# Side-chain swaps in an antibody Fv against ribosomal protein eS17

The target is small ribosomal subunit protein eS17 from Thermofilaceae.

Target sequence: MGNVRTKLVKRTAKMLIEKFGDSFTTDFEYNKQKVAELIDVPSKKLRNLIAGYATRQVKRKKIIEAQISLRQEIPTTDEEEYIRQIEGV

Starting Fv, numbered sequentially along each chain: VH: QVQLVQSGAEVKKPGSSVKVSCKASGYNFDFYSISWVRQAPGQGLEWIGGIILLFDAINYNAKFQGRVTITVDKSTTTAYMELSSLRSEDTAVYFCARLPKKYNRGSDGVWGQGTTVTVSS VL: DIQMTQSPSSLSASVGDRVTITCKASQSISSYLAWYQQKPGKAPKFLIYAASSRASGVPDRFSGSGSGTDFTLTISSLQPEDFATYFCQQYYSYPYTFGQGTKLEIK

Computed backbone of the complex, before any changes:
Amino acid sequence: MGNVRTKLVKRTAKMLIEKFGDSFTTDFEYNKQKVAELIDVPSKKLRNLIAGYATRQVKRKKIIEAQISLRQEIPTTDEEEYIRQIEGV
Amino acid sequence: QVQLVQSGAEVKKPGSSVKVSCKASGYNFDFYSISWVRQAPGQGLEWIGGIILLFDAINYNAKFQGRVTITVDKSTTTAYMELSSLRSEDTAVYFCARLPKKYNRGSDGVWGQGTTVTVSS
Amino acid sequence: DIQMTQSPSSLSASVGDRVTITCKASQSISSYLAWYQQKPGKAPKFLIYAASSRASGVPDRFSGSGSGTDFTLTISSLQPEDFATYFCQQYYSYPYTFGQGTKLEIK
């Protein structure tokens, strides 16, 4: 039962992020209220667990996006520098 | 538009069963719950039970213990309520509804049109 | 089970009057209280949730207040279309329970 509930929490949070990702933030308290707005949940515990997982997923996504942006700002190959020179920028 | 459309009126004999359908449209059926509520002639409203679809969490009013079964067909977005061992006091209008939930803040309450069930010998 | 007691059971009022209907719970339900309007032969219409929040499309003349055990529905300026029976409902815990209703008659 615990493993089934854990899988349900993760699946529900992933579905909500996939369908409503722009509505979730890194703020757990805000995400708690957002989960309650978007779906019916049977308990406070399940709502909080779903919101917690969603918060962690948003935080992870923002970290990944920051790493990608940093990599794009730092040239890593001469090929990238050469292309910029050709484009006149 | 959010809409709940119920099956037609039923006339039943004591001891038989009735199964009322509730077809939902205009929203993501799986995200919300469906409750069943009845109203006897000239009487108030009585909650029979409900299901939270995403979690398959079913709750019944103990008053109907052993006589009521709530089921859902997600492929047709239809909820069902079956009441068995019917008695004359089960004569009522039966509603399906999306009722407010303690842990849901943005529900648009909607009710089906009601299904009259008459139990007479 | 949480009992919901409404008062009055019926009342008569004129168009333009301020009307107040009360609902008392047998134990605290926090603010998990809804109000419904029902006209003869029709399904209930959702008016108020969370004790004080108006449902979509409900006129401002309808307002709700209270928390804990004592709740009030107020119609600030009664209109002819407000003739109906009004119910409160708790959704704090199962089984959900309704008040017995208040029949509002327009003079």

All structures and binding effects here come from computation, not measurement.

## Step 1

Q: What is the expected effect of VH N104→S on binding?

A: It is expected to enhance binding. Serine keeps the hydrogen bonds to target D40 and the I39 backbone, while giving up one to the A36 backbone and the packing against D40. Fewer contacts do not explain a gain, though a smaller polar group may fit more easily. The swap is carried forward.

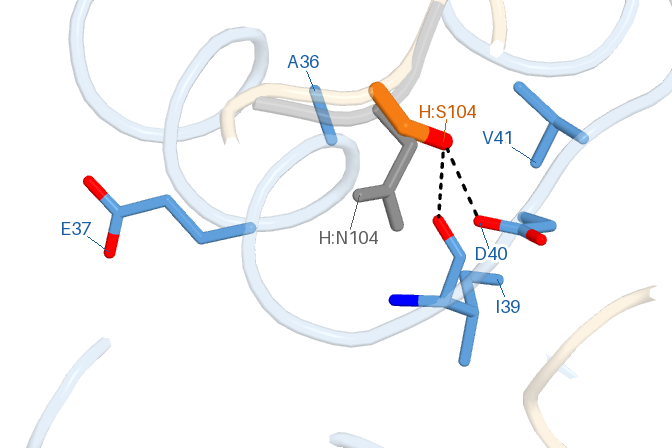
VH N104→S beside target A36, I39 and D40, with the old side chain gray, the new one orange and target residues blue. Here and below, any dashes link polar atoms that lie close in one sampled model; the description keeps to bonds found in a majority of the models.

## Step 2

Q: Do VH F31→T, Y32→H, L54→V and R105→G weaken or strengthen the grip?

A: They greatly weaken the predicted grip. Threonine at VH 31 bonds to the target's L38 backbone but loses the ring's contacts with K19 and F20. VH G105 drops the backbone bond to target A36. Lost aromatic packing is a plausible cause, though no swap is isolated.

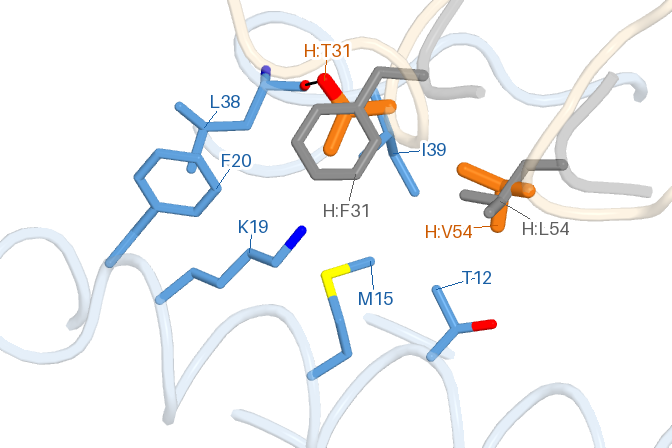
VH F31→T and L54→V with target T12, M15, K19, F20 and I39.

## Step 3

Q: Compared with the best design so far, do VH N28→K, F31→L, Y32→P and S104→T improve binding?

A: No, predicted binding declines sharply. VH 31 and 32 lose steady contact with the target, including the backbone bond to D40, and a new salt bridge from VH R98 to target D40 does not compensate. Proline restricts the backbone and may distort CDR-H1.

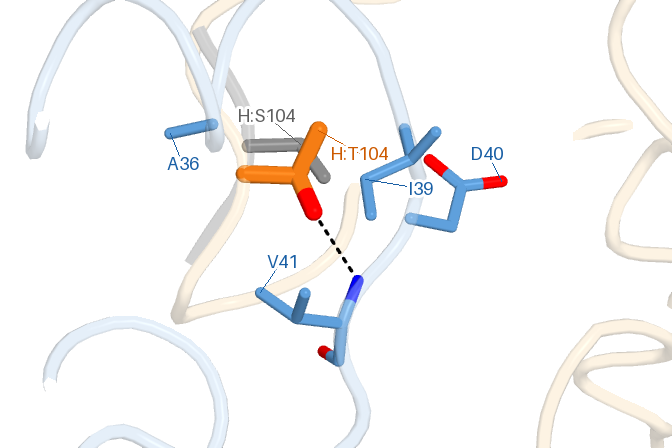
VH S104→T with target I39, D40 and V41.

## Step 4

Q: Would you expect VH Y32→S, S33→T, Y103→L and R105→K to destabilise the complex?

A: Yes, it is predicted to be less stable. VH T33 still bonds to target D40, and VH L103 still lies against target S43 and K44. However, VH 104 and 105 lose their hydrogen bonds to the target backbone at I39 and A36, which may contribute.

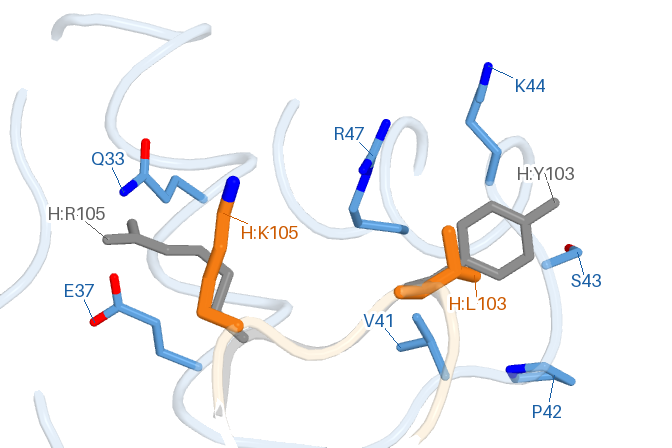
VH Y103→L and R105→K with target E37, V41, S43 and K44.

## Step 5

Q: What do VH Y32→Q, R105→K and G106→P, with VL P95→L, do to affinity?

A: They reduce predicted affinity. VH 32 draws away from target D40, while VH K105 keeps the backbone bond to target A36 and adds contact with E37. Neither VH 106 nor VL 95 steadily touches the target before or after, so the contacts leave the decline largely unexplained.

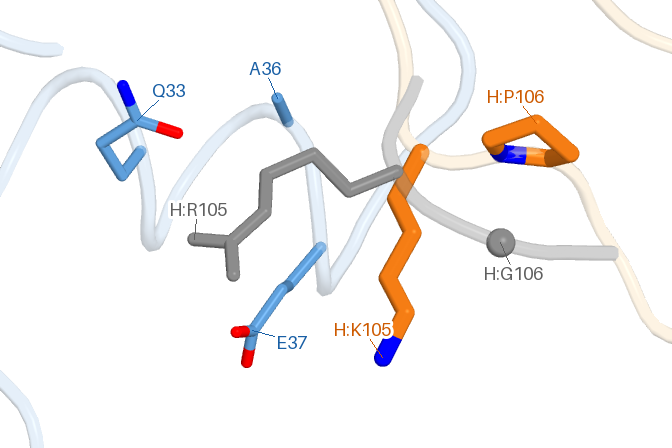
VH R105→K and G106→P with target Q33, A36 and E37.

## Step 6

Q: If we make VH F31→I and Y103→I, do we lose affinity?

A: Yes, computed affinity falls steeply. VH F31 had covered target M15, K19, F20 and I39, and VH Y103 had rested on target S43 and K44. The variant has no reliable modelled placement, so we can only suspect that branched isoleucine substitutes poorly for one or both flat rings.

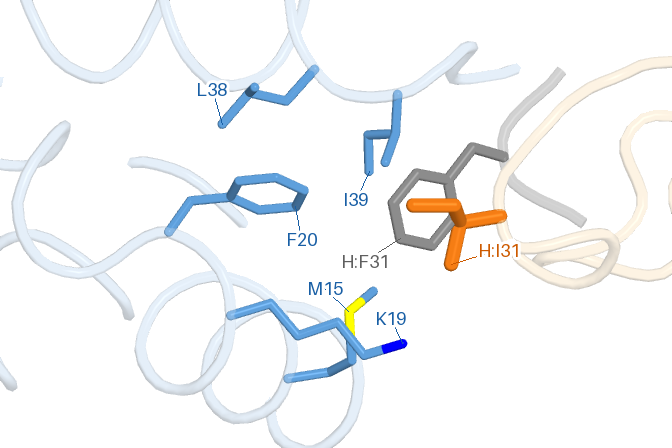
VH F31→I with target M15, K19, F20 and I39.

## Step 7

Q: What effect should we expect from VH F31→W and S104→F?

A: Binding is expected to diminish greatly. Tryptophan keeps the old contacts and adds target L16, but phenylalanine cannot make serine's hydrogen bonds to target I39 and D40. VH S33 also loses its backbone bond to target D40. Bulk at either site may disturb this polar network.

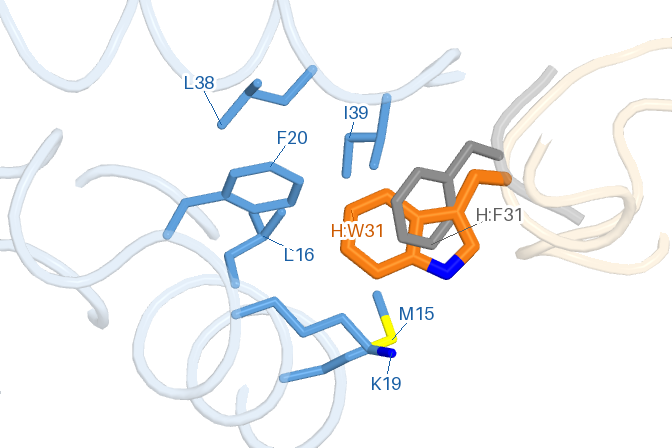
VH F31→W with target M15, L16, K19 and F20.

## Step 8

Q: Is the grip weaker or stronger with VH K101→N and G106→K?

A: It is predicted to be stronger. VH 101, which only grazed target D40, now packs against it and bonds to the V41 backbone. Where glycine made no lasting contact, VH K106 stretches along target E37 to D40 and bonds to the L38 backbone. Either swap could help by pairing with exposed backbone, and both are carried forward.

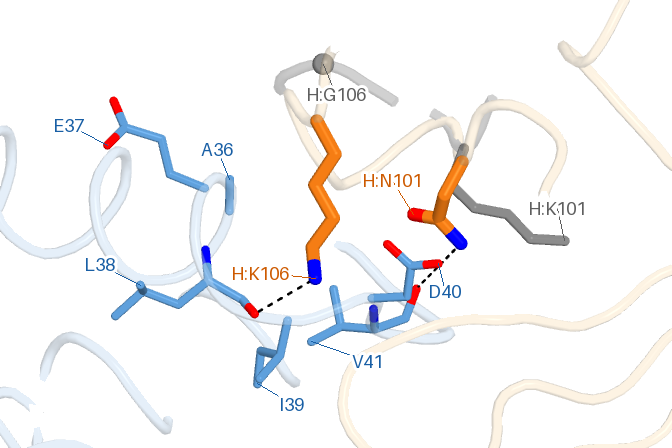
VH G106→K and K101→N with target residues A36 to V41.

## Step 9

Q: Does a version with VH Y32→S and K106→G bind better than the best design so far?

A: No, predicted binding is on a par. The lysine's contacts with target E37 to D40 vanish, and VH 32 stays at the fringe of target D40. Those lysine contacts seem dispensable here, unless the serine offsets their loss. Neither swap is kept.

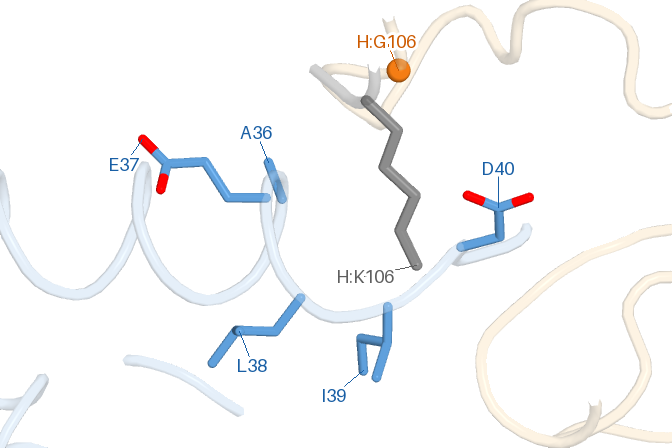
VH K106→G with target residues A36 to D40.

## Step 10

Q: Would VH Y32→G alone destabilise the complex?

A: No, modelled stability stays about the same. Tyrosine and glycine both hardly reach target D40, suggesting that the ring contributes little in this design. VH N101 and K106 shed some contacts without evident cost. The step 8 design stays in place.

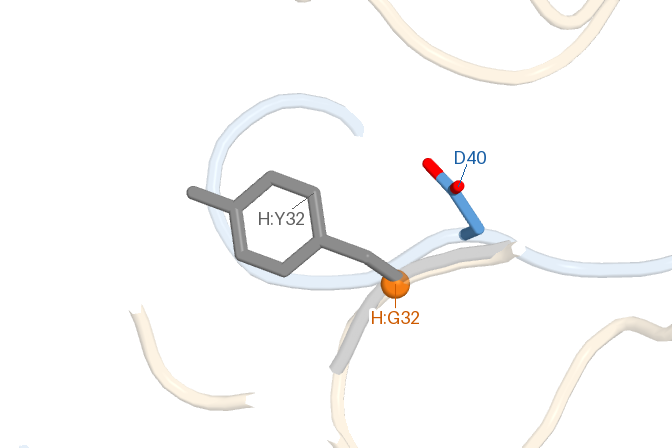
VH Y32→G with target D40.

## Step 11

Q: What does VH I52→N do to affinity?

A: It sharply reduces predicted affinity. Isoleucine's packing across target D40, V41 and P42 gives way to a hydrogen bond with the D40 backbone. VH S33 also loses a bond to target D40, and VH F55 loses contact with target I39 and V41. This lone swap suggests that nonpolar bulk here both covers the target loop and supports neighbouring contacts.

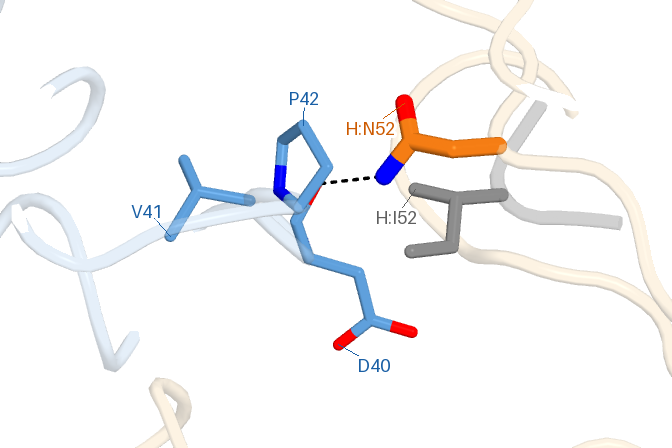
VH I52→N with target D40, V41 and P42.

## Step 12

Q: Do we lose affinity with VH A57→M?

A: No, computed affinity is roughly kept. Methionine rests on target P42 just as alanine does, so its extra length finds no new partner. Alanine stays.

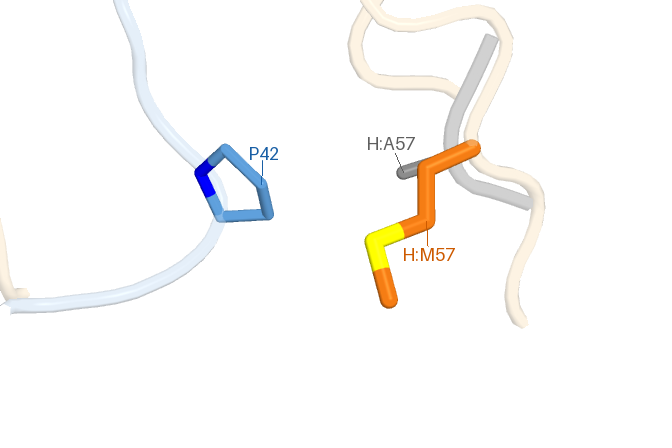
VH A57→M with target P42.

## Step 13

Q: How are VH Y32→G, L53→I, L54→Y and N101→K expected to affect binding?

A: They are expected to enhance it. VH Y54 keeps leucine's contacts with target M15 and I39 and adds T12. VH 32 and 53 remain largely out of contact, while VH K101 gives up asparagine's hold on target D40 and V41. Broader coverage of the helix by tyrosine may explain the gain, but that swap is not tested alone. All four are carried forward.

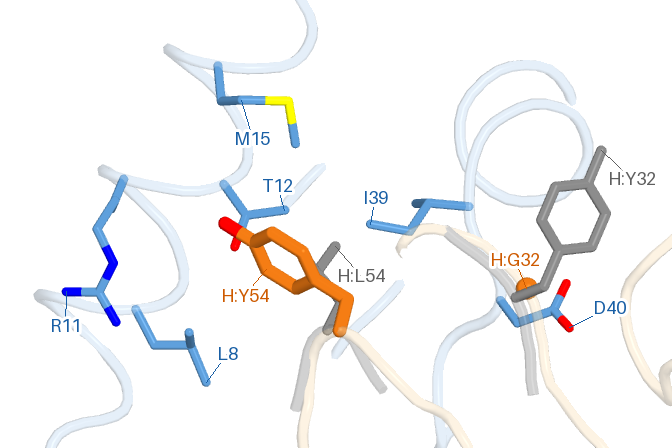
VH L54→Y and Y32→G with target T12, M15, I39 and D40.

## Step 14

Q: Do VH S33→T and F55→Y loosen or tighten the grip?

A: They loosen the predicted grip a great deal. Threonine preserves the bonds to target D40. Tyrosine bonds to target T12 but loses phenylalanine's contacts with I39, D40 and I50. Its hydroxyl may suit this mostly nonpolar pocket poorly, although threonine's added methyl could also cost something.

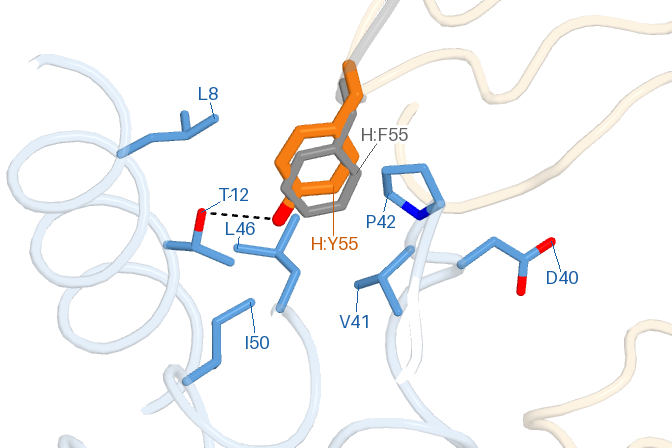
VH F55→Y with target L8, T12, L46 and I50.

## Step 15

Q: Against the best design so far, is binding improved by VH S33→D and I52→V?

A: No, modelled binding declines severely. Aspartate sets a negative charge beside target D40, where serine offered a hydrogen bond. The shorter valine loses target V41 and P42, and the binder shifts position. Repulsion and lost packing may both contribute.

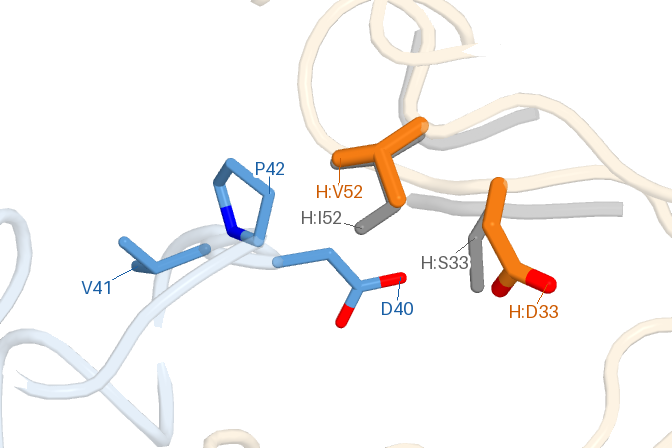
VH I52→V and S33→D with target D40, V41 and P42.

## Step 16

Q: Should we expect VH G32→Q, Y54→L, K101→T and Y103→D to destabilise the complex?

A: Yes, predicted stability drops greatly. Yet VH L54 still meets target T12, M15 and I39, and VH D103 keeps target S43 and K44, even adding a bond to the K44 backbone. The contacts offer no clear explanation, though removing two rings may leave less surface buried.

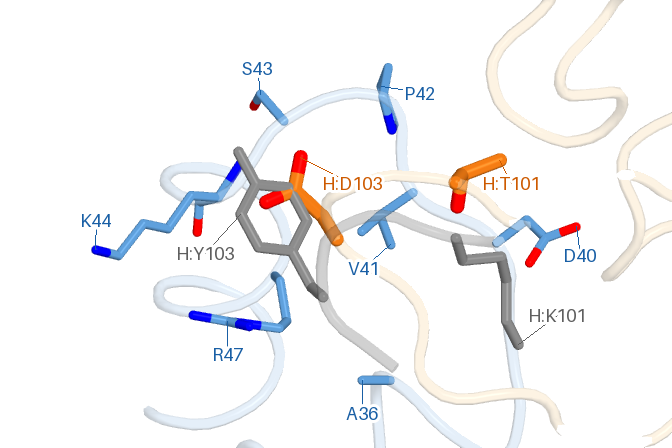
VH Y103→D and K101→T with target D40, S43 and K44.

## Step 17

Q: If we make VH F55→M, K101→R, S104→M and R105→K, is affinity lost?

A: Yes, predicted affinity falls. VH M55 holds target L8, P42 and L46 but loses I39, D40, V41 and I50, and VH S33 loses its backbone bond to target D40. New contacts, including a salt bridge from VH R101 to target D40, do not compensate. Flexible methionine may fill the pocket less well than a ring.

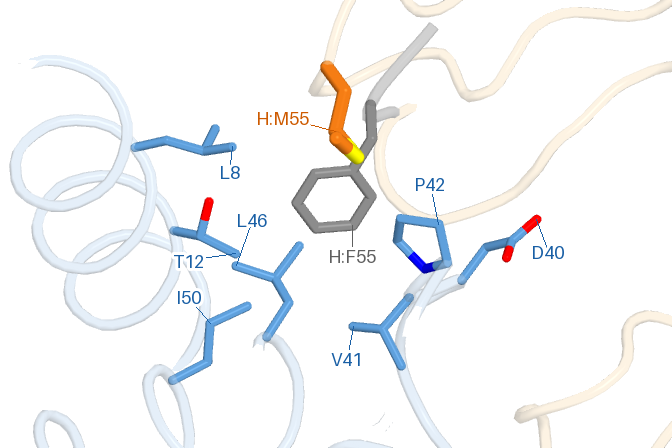
VH F55→M with target L8, V41, P42, L46 and I50.

## What the target wants

The best design overall comes from step 13. It carries VH Y32→G, L53→I, L54→Y, N104→S and G106→K, and is predicted to bind far better than the start.

Final sequence: VH: QVQLVQSGAEVKKPGSSVKVSCKASGYNFDFGSISWVRQAPGQGLEWIGGIIIYFDAINYNAKFQGRVTITVDKSTTTAYMELSSLRSEDTAVYFCARLPKKYSRKSDGVWGQGTTVTVSS VL: DIQMTQSPSSLSASVGDRVTITCKASQSISSYLAWYQQKPGKAPKFLIYAASSRASGVPDRFSGSGSGTDFTLTISSLQPEDFATYFCQQYYSYPYTFGQGTKLEIK

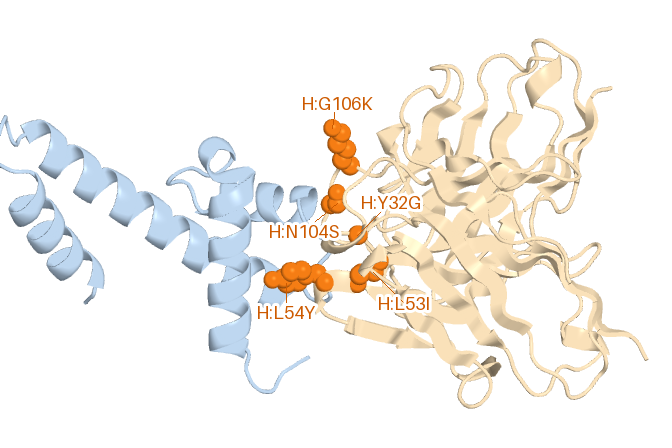
The final complex, with the target pale blue, the binder pale orange and side chains that differ from the start as orange spheres.

The predictions favor a VH surface that surrounds the target's I39 to S43 loop and covers the adjoining helices. They favor phenylalanine at VH 31, against target M15, K19, F20 and I39, and at VH 55, in the pocket lined by target L8, V41, L46 and I50. Serine at VH 33 suits target D40, with isoleucine at VH 52 covering the loop. Tyrosines appear well placed at VH 54, over target T12 and M15, and at VH 103, beside target S43 and K44.

Single swaps support isoleucine over asparagine at VH 52 and serine over asparagine at VH 104, although that serine scarcely contacts the target in the final model. They also show tolerance for glycine at VH 32 and methionine at VH 57. The other preferences are inferred from grouped swaps.

The predictions argue against negative charge at VH 33, polarity at VH 52, bulk at VH 104, and giving up the phenylalanines at VH 31 and 55, even in exchange for a new hydrogen bond.